# Varying an antibody against a Ceetrepovirus DUF551 protein

Our target was the DUF551 domain-containing protein from Ceetrepovirus: MTKTLADMTPDERQACVGMWCKIGENWLIIMWIDGDEVGLTSPAWTTPFFETAAKITPRFDIPRAWMPDGTPVKDA

We started from this antibody Fv (chains numbered sequentially, heavy marked H:, light L:, target unprefixed): VH: EVQLVQSGAEVKKPGESLKISCKGSGYTFMRHHIAWVRQMPGKGLEWMGMIFPVNSTTRYSPSFQGQVTISADKSITTAYLQWSSLKASDTAMYYCARLDLPTPEPSLYWGQGTLVTVSS VL: DIVMTQTPLSSPVTLGQPASISCRSSQSLVAQRGYTLLSWLQQRPGQPPRLLIYKASSRASGVPDRFSGSGAGTDFTLKISRVEAEDVGVYYCMQLLEEPLTFGGGTKVEIK

Folding the sequences together gives this model.
Amino acid sequence: MTKTLADMTPDERQACVGMWCKIGENWLIIMWIDGDEVGLTSPAWTTPFFETAAKITPRFDIPRAWMPDGTPVKDA
Amino acid sequence: EVQLVQSGAEVKKPGESLKISCKGSGYTFMRHHIAWVRQMPGKGLEWMGMIFPVNSTTRYSPSFQGQVTISADKSITTAYLQWSSLKASDTAMYYCARLDLPTPEPSLYWGQGTLVTVSS
Amino acid sequence: DIVMTQTPLSSPVTLGQPASISCRSSQSLVAQRGYTLLSWLQQRPGQPPRLLIYKASSRASGVPDRFSGSGAGTDFTLKISRVEAEDVGVYYCMQLLEEPLTFGGGTKVEIK
């Protein structure tokens, strides 16, 4: 079953920062999480995206864009 | 501390090429959009476009599409703005800015500006 | 493109008196979840712009409380309750709702 951010504990949610997700046809990166509020950034657009945790399914099958603390993913 | 440091002022002639730089420090470069903003002498601000360094995706304002090239080099945390052939009308101050919305408390960091003067 | 219309072009103000700057957008700046994506920037002479107000009414860190933003939808106001010498400069509104990002034409605040 697909696990949304809403199905996660606060610590589990924060561990998803820097992961990809898809909303409709848009690929987005989880930028920040504050309770149920999620900010997302897009490689395709300058303007911000906002959504609720219930609508965000992090893609664990895709290499993350960066680590939850914002640092680069090692192993390059 | 977040800093954007731009390359120095340029004096050029029409037809010459130019590439100016914006080096970011104090943050993870690839996770934030970098925009370029033009300010012509005595005029307001104009968004030229942006790059998202995570995958080098660029977006341009229609007014600047085909007029400039925006690029980045993640290995040295630097964004670039370049012209293949400068015109006198390119004389302006050019700013880079970090635009990392969305956030609940957005930050908008600006470089110090690069003055480009194009004259015969 | 969203057109941002800013008035007045120039606002000469006596030191210690209020200033009020208007910005009107050609369409609503309300995004998903009700966020209003309108910012105010200050550009002091010889300096790059800096963020004063975000989301129409929230002061950025380090901005004095004499600066306040208000408005919703398409009509926005920046107020300076008591203008100080350091407030001299040009003020811009900026929309972040859609590309291309656009700015108001600027309002020059100066001491008369």

Every structure and effect here was predicted by computer, and none was confirmed by experiment.

## Design 1

We began with H:T28I and H:V54F. The threonine hydrogen-bonded to the G70 backbone and touched P72; the valine only grazed I29 and A65.

Predicted affinity was higher, so this became our template, the best design so far. H:I28 lay against G70 without the hydrogen bond, while H:F54 met A65 and W66. The added aromatic packing may have outweighed that loss.

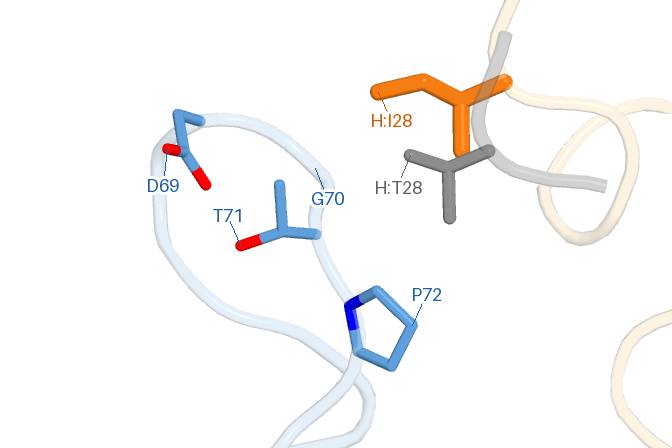
H:T28I near G70 and P72, with the old side chain gray, the new one orange and target residues blue. In every panel, a dashed line is a polar contact in that particular model; the text follows the consensus of the predictions, so the two can differ.

## Design 2

Next came H:R31I and H:T103S. The arginine rested against M31, W66 and G70, the threonine against W32.

Computed binding went up, and both mutations joined the template. H:I31 kept the same neighbors, while H:S103 only brushed W32 and F50. Isoleucine plausibly suited that greasy patch better than a charge, though either mutation could have contributed.

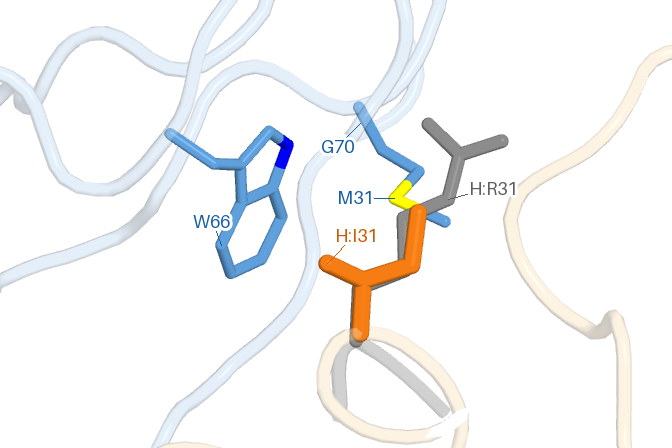
H:R31I beside M31, W66 and G70.

## Design 3

Now consider H:H33Y with L:Q32Y. The histidine hydrogen-bonded to the backbone at S42 and W45; the glutamine touched F49 and F50.

Predicted affinity was far lower, and we kept the template. No reliable pose emerged, so crowding by tyrosine remained only a guess.

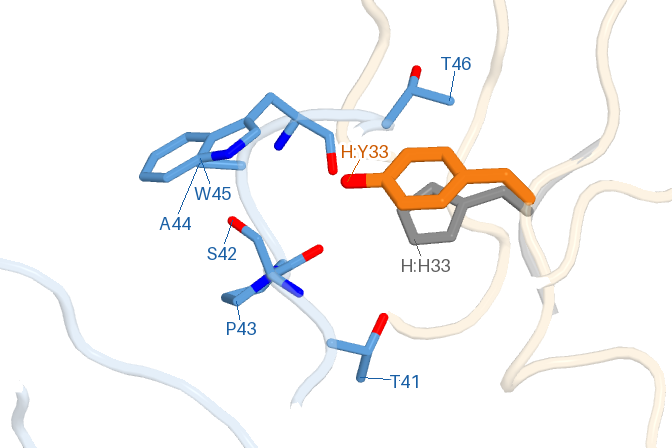
H:H33Y laid onto the template's pose near S42, P43 and W45.

## Design 4

A lone mutation, H:I31H, replaced the isoleucine touching M31, W66 and G70.

Computed binding went down sharply. Histidine gained a hydrogen bond to the G70 backbone but lost M31, suggesting that nonpolar packing mattered more here.

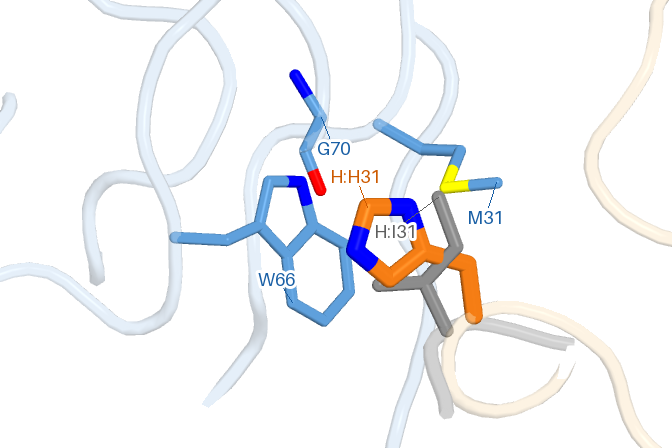
H:I31H with M31, W66 and G70.

## Design 5

H:F54V came with L:Y35F. The phenylalanine contacted W20, A65 and W66; the tyrosine hydrogen-bonded to E37 and leaned on F50.

This pair had much lower predicted affinity and no trustworthy placement. Removing the ring at H:54, the hydroxyl facing E37, or both could have been responsible.

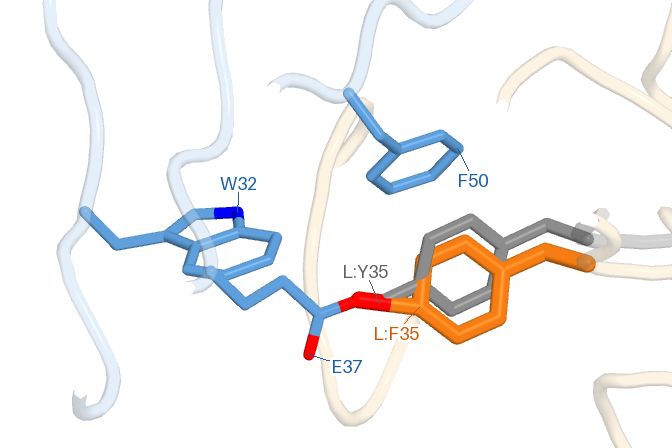
L:Y35F near W32, E37 and F50.

## Design 6

What about H:I28R plus H:F52L? The isoleucine touched G70, and the phenylalanine sat against S42, P43 and W66.

Computed binding went down. H:R28 reached T71 as well as G70, but H:L52 retained only P43. Perhaps leucine left the ring's space underfilled.

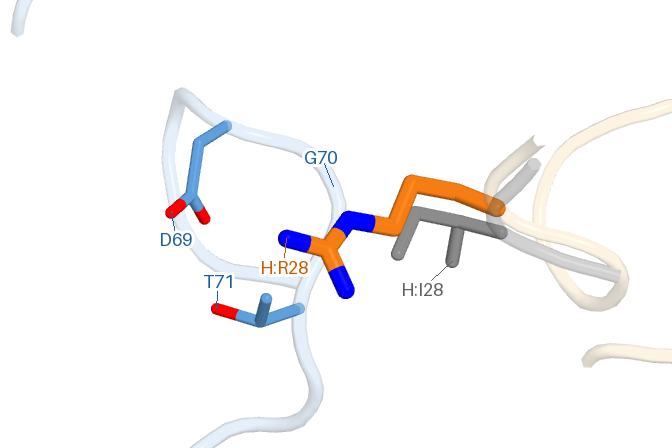
H:I28R beside D69, G70 and T71.

## Design 7

H:I31R restored arginine against M31, W66 and G70, while H:H33W replaced the histidine bonded to S42 and W45.

Predicted affinity came out far lower. Arginine kept those neighbors, but tryptophan rested on W45 and T46 without the backbone hydrogen bonds, a likely part of the cost.

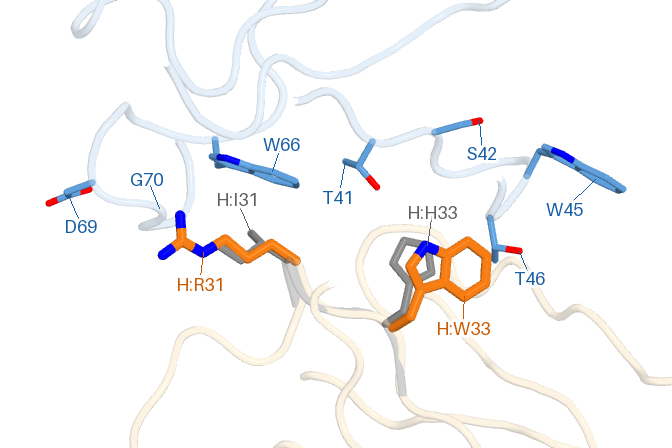
H:I31R and H:H33W among S42, W45, T46, W66 and G70.

## Design 8

Then we had H:R59L and L:E99Y. The arginine touched W45, and the glutamate hydrogen-bonded to both backbone and side chain of T46.

Computed binding went a long way down. Leucine scarcely reached W45, and tyrosine met T46 without hydrogen bonds. The new packing apparently made up for too little.

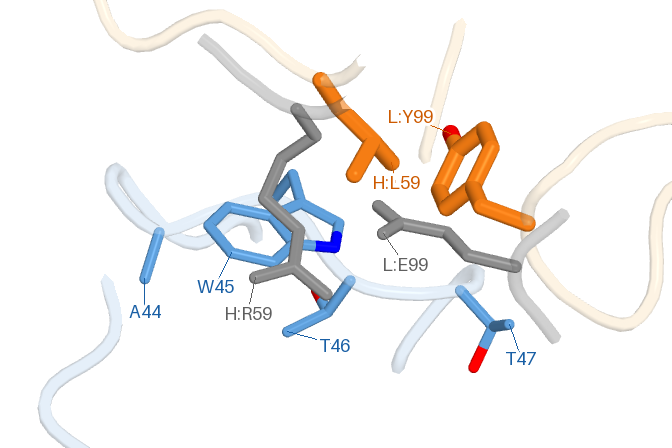
L:E99Y and H:R59L around W45 and T46.

## Design 9

In the first heavy-chain loop, H:M30L accompanied H:I31A. The methionine bridged W66 and P72; the isoleucine met M31, W66 and G70.

The result was much lower predicted affinity. H:L30 kept only P72 and H:A31 only W66, so the shorter side chains probably covered this surface poorly.

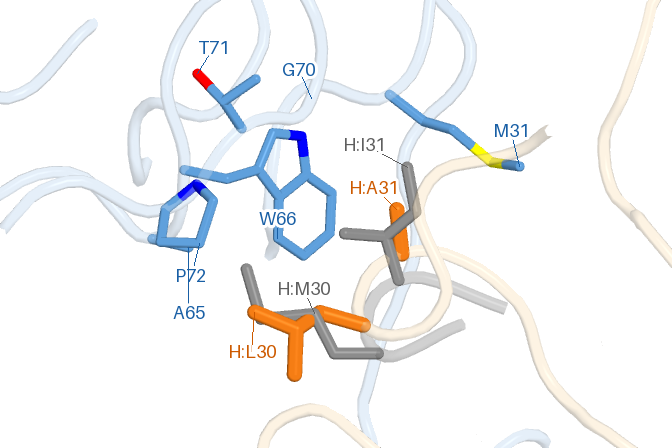
H:M30L and H:I31A near M31, W66 and P72.

## Design 10

Here H:I31L swapped isomers against M31, W66 and G70, and H:M50V shortened a side chain touching W45 and T46.

Computed binding went down steeply. The antibody could not be placed with confidence, leaving no contacts to explain why.

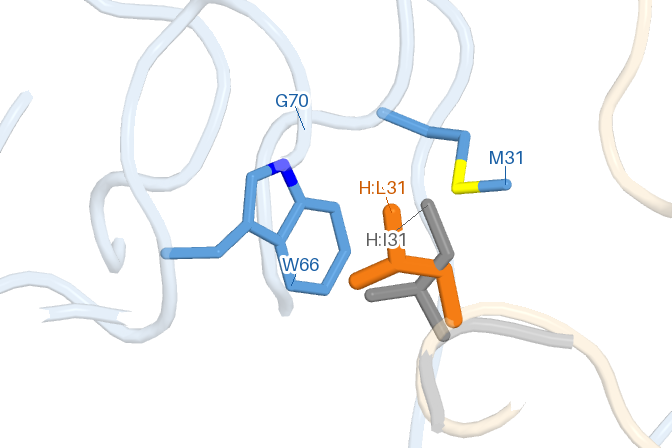
H:I31L alongside M31, W66 and G70.

## Design 11

The next pair was H:M30E and L:Q32F. The methionine lay on W66 and P72, the glutamine on F49 and F50.

Predicted affinity was far lower. Glutamate merely skimmed P72, and phenylalanine touched E51 instead. Charge beside a nonpolar patch may have hurt, though the effects were not separated.

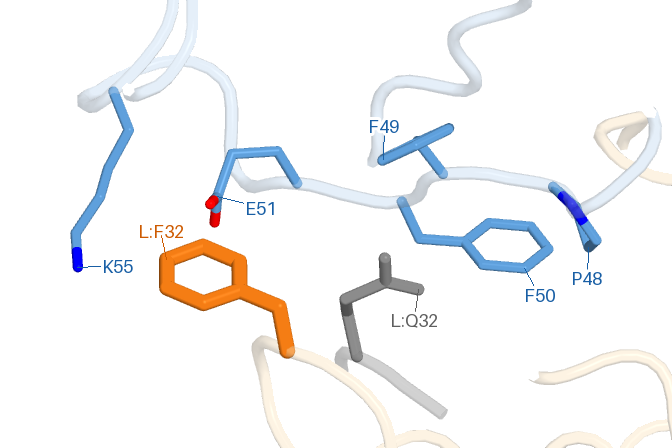
L:Q32F near F49, F50 and E51.

## Design 12

H:I31A now appeared alone, trimming the side chain that met M31, W66 and G70.

Computed binding went down heavily. Alanine held only W66. Like histidine, it lost M31, supporting the idea that this position needed nonpolar reach.

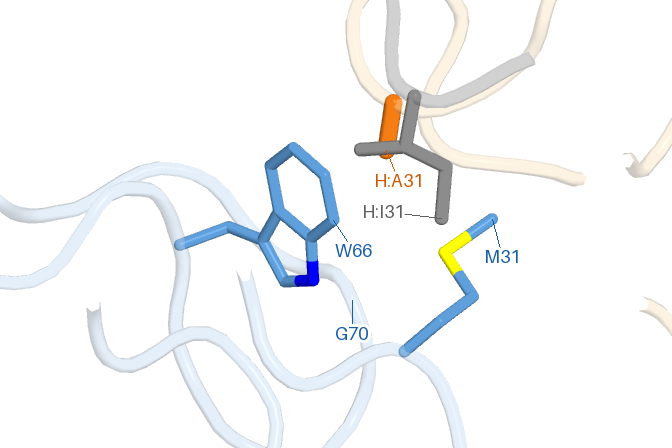
H:I31A facing M31, W66 and G70.

## Design 13

In the third light-chain loop, L:E99P replaced the glutamate hydrogen-bonded to T46.

Predicted affinity was far higher, and the mutation entered the template. Proline gave up those bonds and settled against W45. H:H33 also gained packing on W45, trading its hydrogen bond there for one to the P43 backbone. A compact, rigid ring may have accommodated W45 in a way glutamate and tyrosine did not.

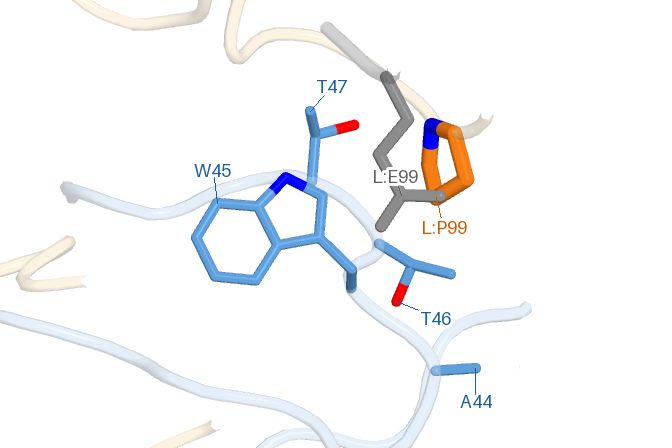
L:E99P beside W45 and T46.

## Design 14

On that template came H:M30H and H:P104L. The methionine contacted W66 and P72, and the proline touched W32.

Computed binding was essentially unchanged, so neither was kept. Histidine hydrogen-bonded to the G70 backbone and touched T71 and P72; leucine met W32 and F50. These gains may have balanced the lost W66 contact.

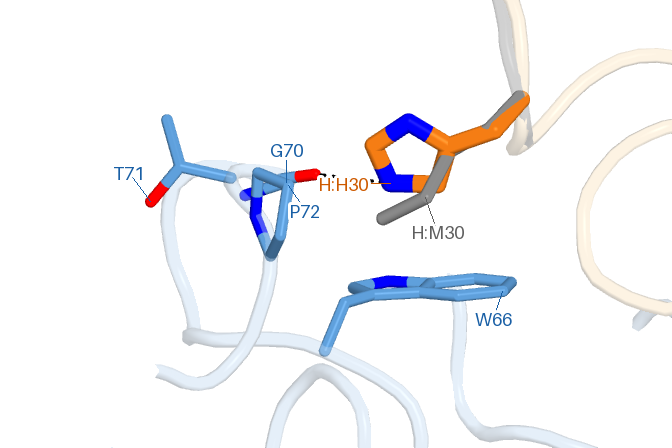
H:M30H among W66, G70, T71 and P72.

## Design 15

In the third heavy-chain loop, we had H:L101Y and H:P102R. The leucine touched W45 and F49. The proline nestled among M31, G39, L40, F49 and F50, its backbone hydrogen-bonded to W32.

Predicted affinity ended up much lower. Without a dependable pose, we could only suspect that the larger side chains did not fit.

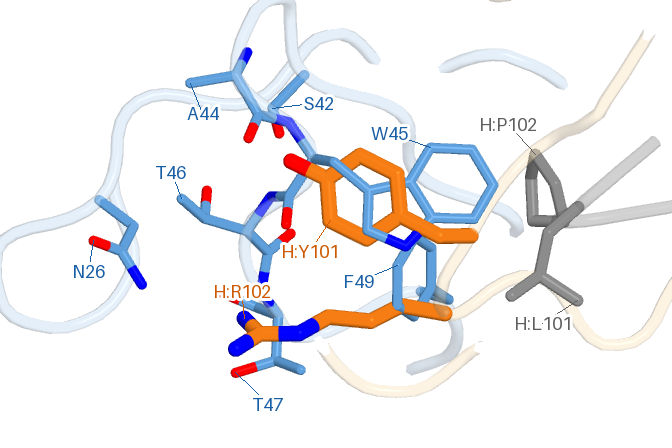
H:P102R and H:L101Y laid onto the template's pose near W45 and F49.

## Design 16

H:H33N changed the histidine that bonded to the S42 and P43 backbone and rested on W45.

Computed binding went far down. Asparagine lost those contacts and hardly reached T46. Since tyrosine and tryptophan also fared poorly, albeit in pairs, this site probably needed histidine's particular size and bonding geometry.

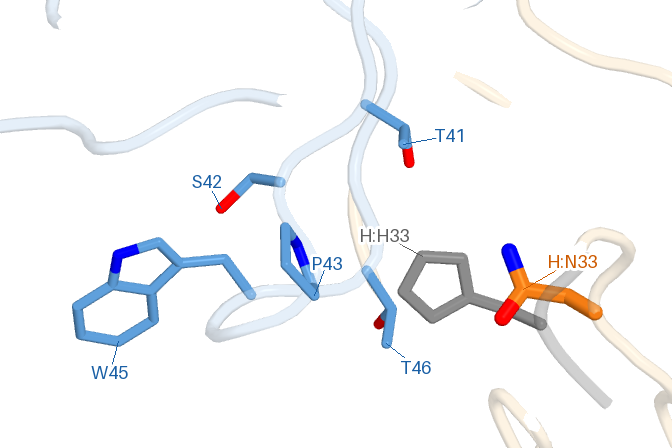
H:H33N near S42, P43 and W45.

## What the predictions favored

The best was design 13, carrying H:T28I, H:R31I, H:V54F, H:T103S and L:E99P, with far higher predicted affinity than the start: VH: EVQLVQSGAEVKKPGESLKISCKGSGYIFMIHHIAWVRQMPGKGLEWMGMIFPFNSTTRYSPSFQGQVTISADKSITTAYLQWSSLKASDTAMYYCARLDLPSPEPSLYWGQGTLVTVSS VL: DIVMTQTPLSSPVTLGQPASISCRSSQSLVAQRGYTLLSWLQQRPGQPPRLLIYKASSRASGVPDRFSGSGAGTDFTLKISRVEAEDVGVYYCMQLLEPPLTFGGGTKVEIK

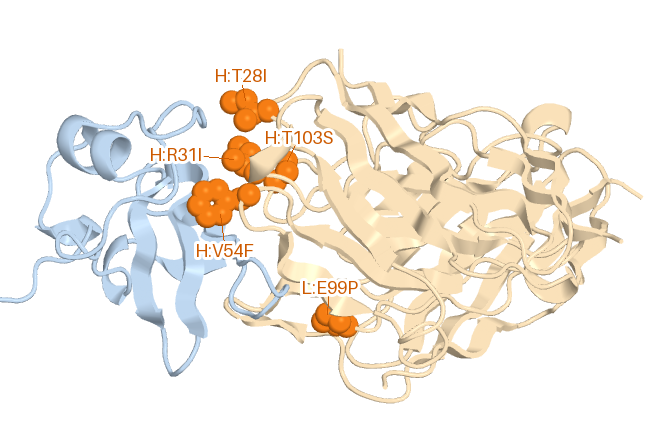
The final complex, with the target pale blue, the binder pale orange and side chains differing from the start as orange spheres.

So what did this target want? The single mutations spoke most clearly. Predictions favored hydrophobic isoleucine at H:31 against M31 and W66, histidine at H:33 bonding to the backbone around S42, and proline at L:99 against W45.

Paired mutations gave softer support for aromatic rings at H:52 and H:54 near W66, and for keeping nonpolar H:M50, H:L101 and H:P102. At E37, the modelled interface used a hydrogen bond from L:Y35 and a salt bridge from L:R33, which was never varied. H:30 and H:104 tolerated histidine and leucine together.

The predictions argued against small or polar residues at H:31, against replacing H:H33 and, less certainly, against extra bulk at H:101 and H:102. Overall, they favored snug nonpolar packing around the target's tryptophans, with hydrogen bonds helping only where the side chain also fit.